Biochemist: A tryptophan stands out on this face of TsaE, the tRNA threonylcarbamoyladenosine biosynthesis protein from a Saprospiraceae bacterium.

The target sequence is MKITEMLEVSLYMIKTYTICSVAEMHALPARLVEDFPGSTVWLLSGDLGAGKTTLVQGLAQHLHAADLVTSPTFSIVQPYLLPEDRWLYHLDLYRLKSAEEAIEIGIEDYLDSGEWCVVEWPELIEPWWLSGYLRLEIRIKTDGCREVSGQLVTLD

The starting 68-residue minibinder is SARREEVAALYRLRRSEYIAWVILQAAGGRLPSPEAVERALNSPEIRRLYAELERLLPKATDRILARE

Modelled complex:
Amino acid sequence: MKITEMLEVSLYMIKTYTICSVAEMHALPARLVEDFPGSTVWLLSGDLGAGKTTLVQGLAQHLHAADLVTSPTFSIVQPYLLPEDRWLYHLDLYRLKSAEEAIEIGIEDYLDSGEWCVVEWPELIEPWWLSGYLRLEIRIKTDGCREVSGQLVTLD
Amino acid sequence: SARREEVAALYRLRRSEYIAWVILQAAGGRLPSPEAVERALNSPEIRRLYAELERLLPKATDRILARE
């Protein structure tokens, strides 16, 4: 498939959400689960302070996590226990220096586990992930609202 | 082996999709003209990304085969 065809498919597949409060960002994951059913690996990009951790907290609440999600700035992997002995892994790659370093911590084992995974700052590993995932980007608009774009990425 | 060639082809397809997405984001989420796409593909930024992805491809392929 040529680059131009990939561009057209991407535009068709993108769904956009306007989020203008912390409460709306916290509620967004329930809509994302409904709009993109079956995708449990979420790669979440956005500038610092865009609302990524708020989105993850909303997902954890939607999934009935036992513990509240906190920012993982000083921890790469934060596991949260879900009902029926399932897991949500919140990964933050901000401080990693290379794809090789992500491999050394076993990131692909989390992503291949069949559990929920949300990865903040995914750019280091995104070009190397061959399985399906939900690509999420949070952009800060000039009025202070966020534009969140979601796209299911598969290679089939 | 046949599997090695299959994995390499998947990584090259993934590379093309990722670069298309990078180009789309640089265009503000609007479909760029064919001329703008050509300029982007020839930019130093995209050329470096292609080169980096191609350079690492054998290692990435080896890693996924080792996990299988």

Structural biologist: That is the target's Trp128. All the structures and outcomes here are model predictions, and real binding may differ.

Biochemist: What happens with alanine in place of the binder's Leu57 and glutamate in place of Arg67, both in helix 3?

Structural biologist: The pair is predicted to diminish binding sharply, leaving no reliable pose. Leu57 only grazes Trp128, while Arg67 forms a salt bridge with the target's Asp112. Glutamate could be repelled there, though neither substitution is tested alone.

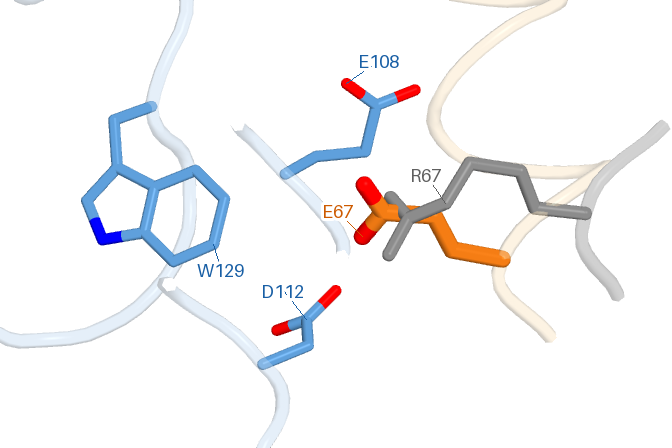
Glutamate in place of Arg67 near Glu108 and Asp112, overlaid on the earlier pose, with the old side chain gray, the new orange and target residues blue. The close-ups each come from a single predicted structure, whose polar contacts are dashed; the description keeps to bonds found in a majority of the models.

Biochemist: And methionines in place of Tyr11 and Arg14, in helix 1?

Structural biologist: They are predicted to diminish binding greatly, with no dependable pose. Tyr11 rests on the target's Trp128 and Leu130. Arg14 pairs with its Glu126 and hydrogen-bonds to Tyr133 and the backbone of Glu126 and Trp129, a network methionine cannot reproduce. Either loss could matter.

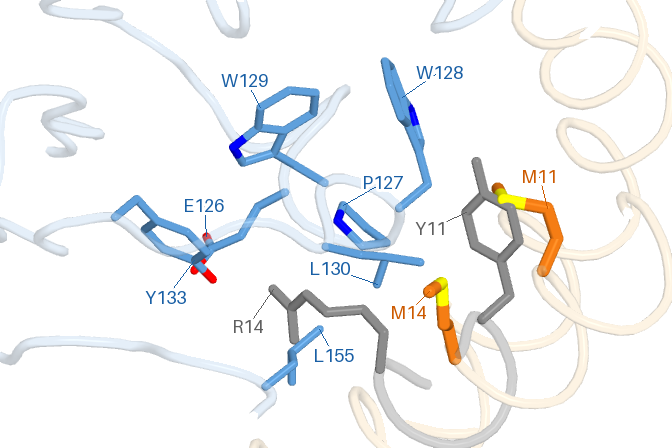
Methionines in place of Tyr11 and Arg14, beside Glu126, Trp128, Leu130 and Tyr133.

Biochemist: Alanine in place of Tyr18, further along that helix?

Structural biologist: This alone is predicted to diminish binding severely, and the model cannot place the binder confidently. The ring lies against the target's Glu126 and Pro127, and a methyl group probably cannot cover that surface.

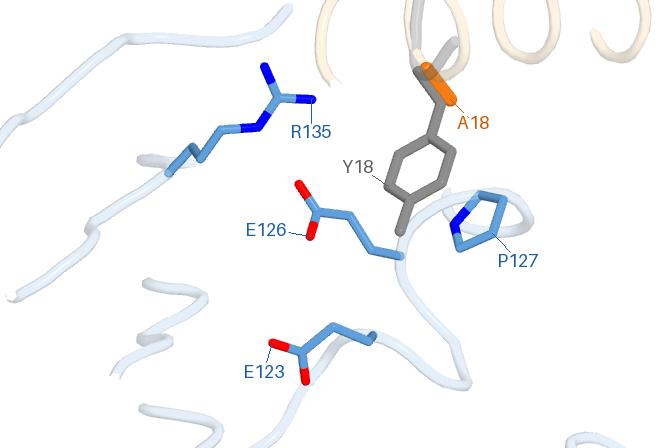
Alanine in place of Tyr18 near Glu126 and Pro127, overlaid on the earlier pose.

Biochemist: What about phenylalanine in place of Leu56, in helix 3?

Structural biologist: It is predicted to boost binding and becomes the baseline. Leucine touches only Trp128, while the ring also reaches the target's Ala99 and Glu100. That wider coverage seems to outweigh helix 1 losing contact with Leu130 and its hydrogen bond to Trp129.

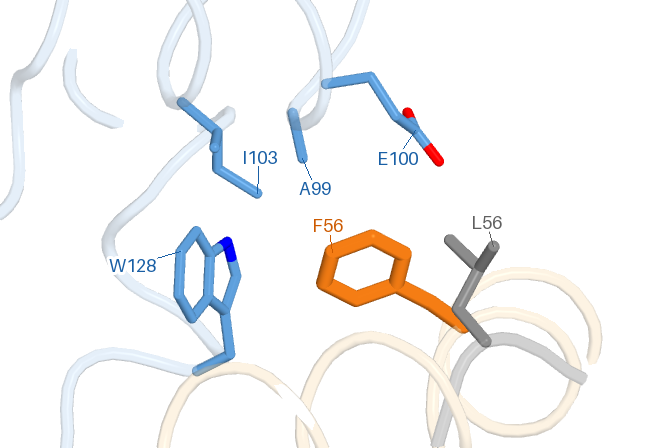
Phenylalanine in place of Leu56, beside Ala99, Glu100 and Trp128.

Biochemist: Alanine in place of Glu17, in helix 1?

Structural biologist: Expect it to diminish binding heavily, with no trustworthy pose. Glu17 forms a salt bridge with the target's Arg135, which also lies near the binder's Arg14. Removing the acid may leave those positive charges unbalanced.

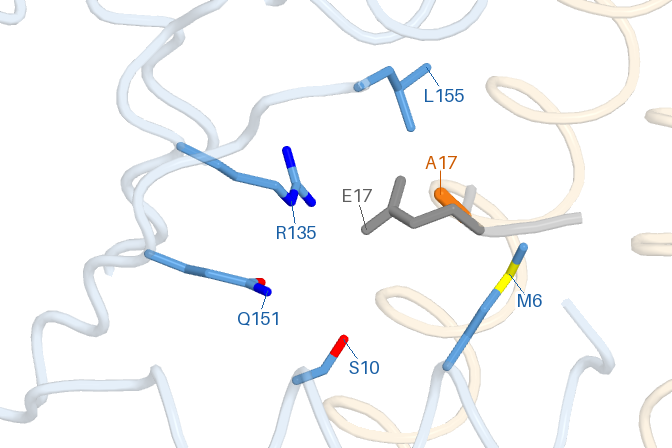
Alanine in place of Glu17, with Met6 and Arg135.

Biochemist: Phenylalanine in place of Tyr18, with leucine in place of Phe56?

Structural biologist: Together they are predicted to diminish binding, so Phe56 stays. Phe18 keeps tyrosine's contacts, while Leu56 loses the target's Ala99. Helix 1 regains Leu130 and the Trp129 bond, but the binder's Ile64 leaves Leu130. This variant cannot separate the substitutions.

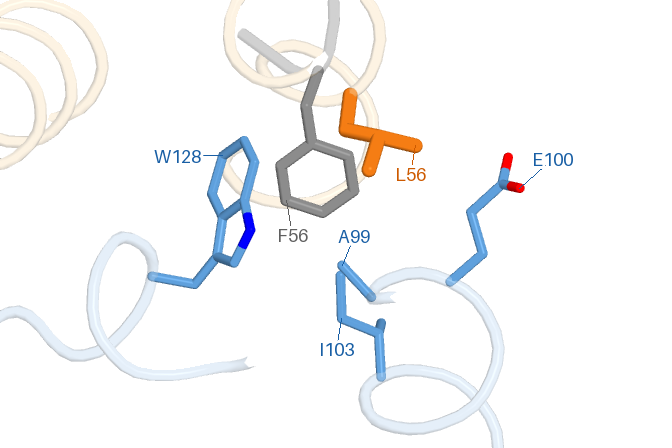
Leucine in place of Phe56, beside Ala99, Glu100 and Trp128.

Biochemist: How does aspartate in place of Glu17 fare?

Structural biologist: It is predicted to diminish binding greatly. The salt bridge to Arg135 survives, and helix 1 even gains contacts with the target's Met6, Leu7 and Ser10, so contacts don't explain it. Aspartate's shorter reach or weaker helix preference might.

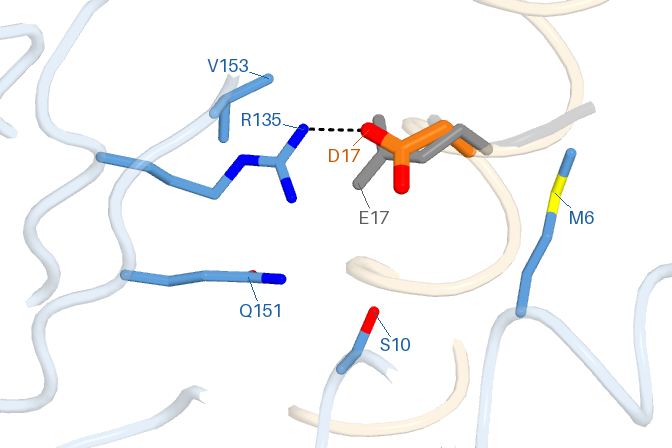
Aspartate in place of Glu17, with Arg135, Met6 and Ser10.

Biochemist: Phenylalanine in place of Leu24, late in helix 1, and isoleucine in place of Arg67?

Structural biologist: The prediction is that they diminish binding sharply. Phe24 extends leucine's contact with the target's Leu11 to Leu7 and Ile14. Ile67 touches its Glu108 and Trp129, but loses arginine's salt bridges to Asp109 and Asp112 and hydrogen bond to Glu108's backbone. Those losses are a plausible, unproven cause.

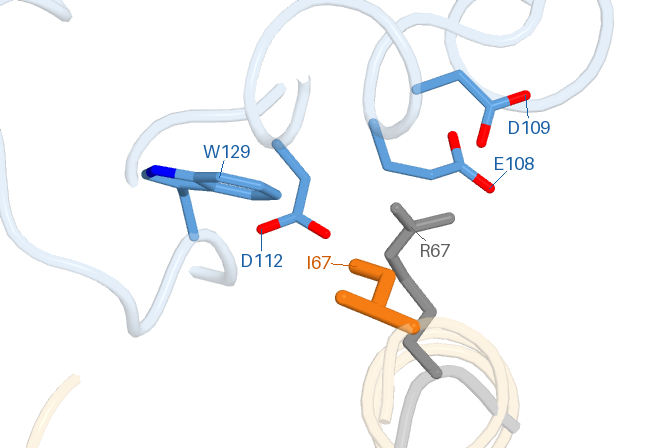
Isoleucine in place of Arg67, near Glu108, Asp109, Asp112 and Trp129.

Biochemist: Tyrosine in place of Leu10, in helix 1, and lysine in place of Ile64, in helix 3?

Structural biologist: This variant is predicted to diminish binding severely and has no reliable pose. Leu10 brushes the target's Leu130, and Ile64 sits against it. A charge may suit that greasy spot poorly, though the tyrosine could also be responsible.

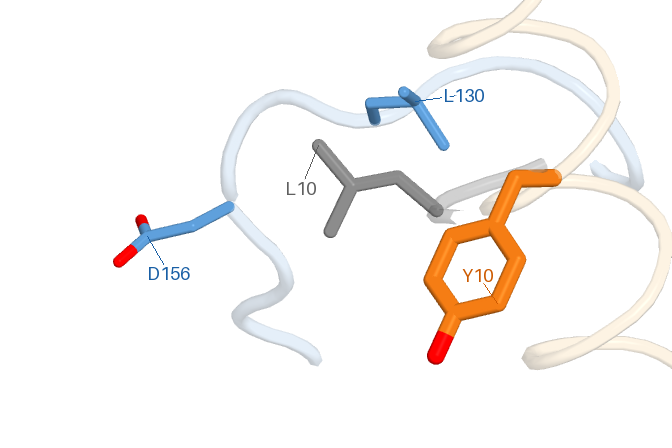
Tyrosine in place of Leu10 near Leu130, overlaid on the earlier pose.

Biochemist: Arginines in place of Leu10 and Gln25, both in helix 1?

Structural biologist: They are predicted to diminish binding steeply, leaving the placement uncertain. Gln25 touches the target's Glu137 and hydrogen-bonds to Arg139, which might repel another arginine. Arg10 also replaces a hydrophobic neighbour of Leu130, so the cause is unresolved.

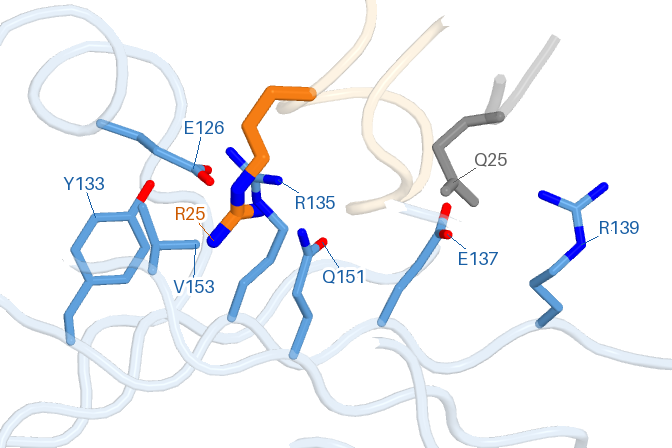
Arginine in place of Gln25 near Glu137 and Arg139, overlaid on the earlier pose.

Biochemist: Histidine in place of Leu31, in the loop after helix 1, and tryptophan in place of Phe56?

Structural biologist: The model expects them to diminish binding greatly and finds no convincing pose. Leu31 nestles against the target's Leu7, Glu8 and Leu11. Histidine may be too polar there, or tryptophan too bulky between Ala99 and Trp128.

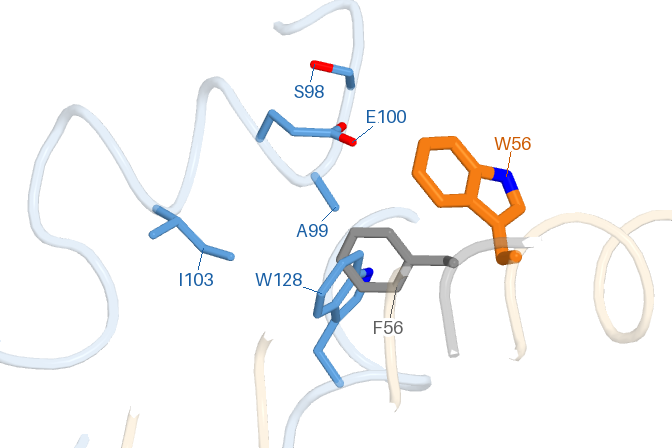
Tryptophan in place of Phe56, near Ala99, Glu100 and Trp128.

Biochemist: Alanine in place of Leu10 and tryptophan in place of Tyr18?

Structural biologist: These are predicted to diminish binding heavily, without a dependable pose. Leu10 makes only light contact with Leu130, so I suspect the larger ring fits poorly against Glu126 and Pro127, but alanine could contribute.

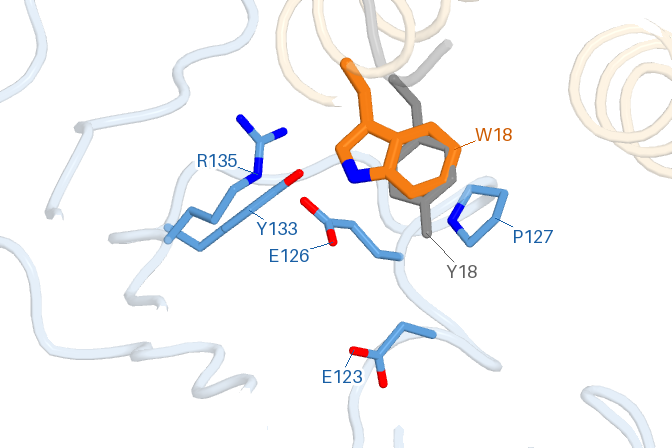
Tryptophan in place of Tyr18, near Glu126 and Pro127.

Biochemist: Phenylalanine in place of Tyr18, by itself?

Structural biologist: Dropping the hydroxyl is predicted to diminish binding sharply. The ring still meets Glu126 and Pro127. Helix 1 gains contacts with the target's first helix, while the binder's Pro32 leaves Leu7. None of this explains the drop, though the hydroxyl may suit the polar surroundings.

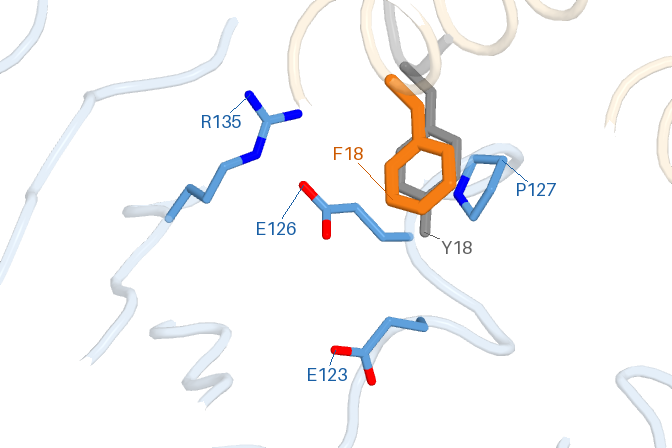
Phenylalanine in place of Tyr18, near Glu123, Glu126, Pro127 and Arg135.

Biochemist: Threonine in place of Ser16 and serine in place of Trp21, in helix 1?

Structural biologist: The two are predicted to boost binding and join the baseline. Thr16 keeps serine's contact with the target's Met6 and adds Ile3, which the binder's Ile19 now reaches too. Ser21 touches Arg135, as tryptophan does. Better hydrophobic packing may help, but the credit cannot be divided.

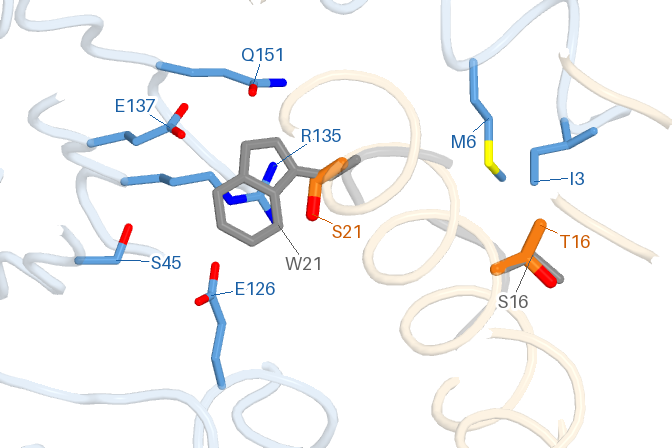
Threonine in place of Ser16 and serine in place of Trp21, with Ile3, Met6 and Arg135.

Biochemist: Tyrosine in place of Ile64?

Structural biologist: It is predicted to boost binding and is carried forward. Either residue contacts the target's Leu130, but now the binder's Leu10 and Tyr11 do too, and Leu13 reaches the target's Leu155, although Arg67 leaves Trp129. The ring may help helix 1 settle around this hydrophobic patch.

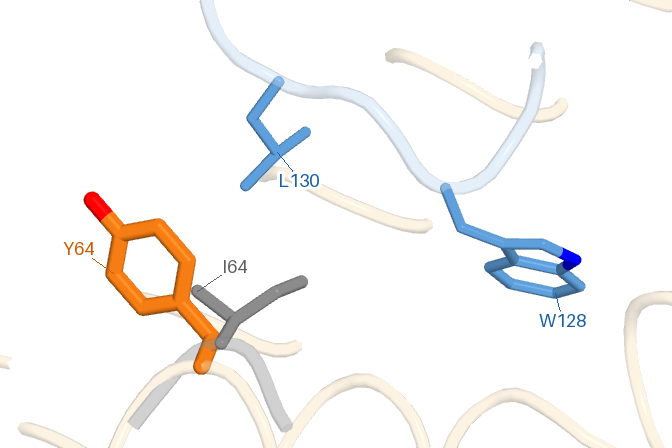
Tyrosine in place of Ile64, beside Trp128 and Leu130.

Biochemist: Leucine in place of Phe56, with isoleucine in place of Leu57?

Structural biologist: This combination is predicted to boost binding and becomes the baseline. Leu56 keeps Trp128 but gives up the target's Ala99, Glu100 and Ile103, and the binder's Arg55 and Lys59 lose some contact with Glu100. Ile57 sits properly against Trp128, which leucine only grazes. That may compensate, so the preference at 56 seems to depend on context.

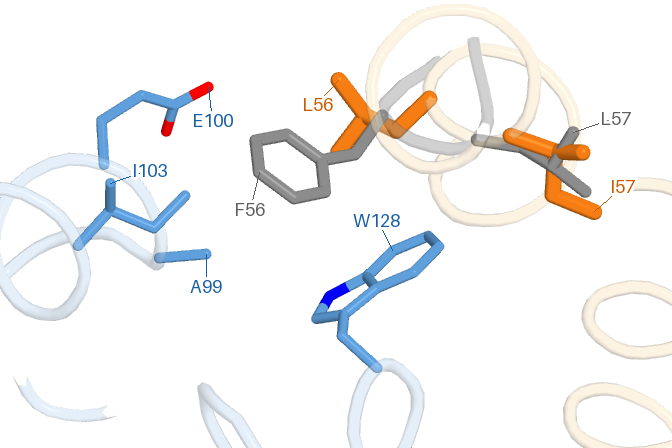
Leucine in place of Phe56 and isoleucine in place of Leu57, near Glu100 and Trp128.

Biochemist: Which design comes out best?

Structural biologist: That one, with Thr16, Ser21, Ile57 and Tyr64, and Leu56 restored. It is predicted to bind far better than the start, with a confidently modelled interface.

Its sequence is SARREEVAALYRLRRTEYIASVILQAAGGRLPSPEAVERALNSPEIRRLYAELERLIPKATDRYLARE

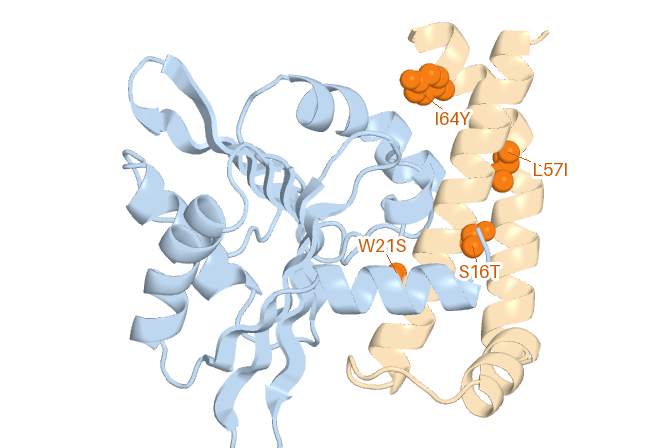
The final complex, with the target pale blue, the binder pale orange and side chains differing from the start as orange spheres.

Biochemist: So what does this target want from a binder?

Structural biologist: The predictions favor hydrophobic side chains around its Trp128 and Leu130, here Tyr11, Leu53, Leu56, Ile57, Ala60 and Tyr64. Its first helix takes nonpolar packing from Thr16, Ile19, Ala20, Leu24 and Leu31. The clearest preferences are the binder's Glu17 opposite Arg135 and Tyr18 against Glu126 and Pro127, where even close relatives fare badly.

They also favor keeping the binder's Arg14 in its network around Glu126, and Arg63 and Arg67 facing the acidic Glu108, Asp109 and Asp112. Position 21 can be small. On weaker evidence from paired substitutions, avoid replacing Arg14 or Arg67, adding positive charge beside Leu130 or Arg139, and putting histidine at 31 or tryptophan at 56.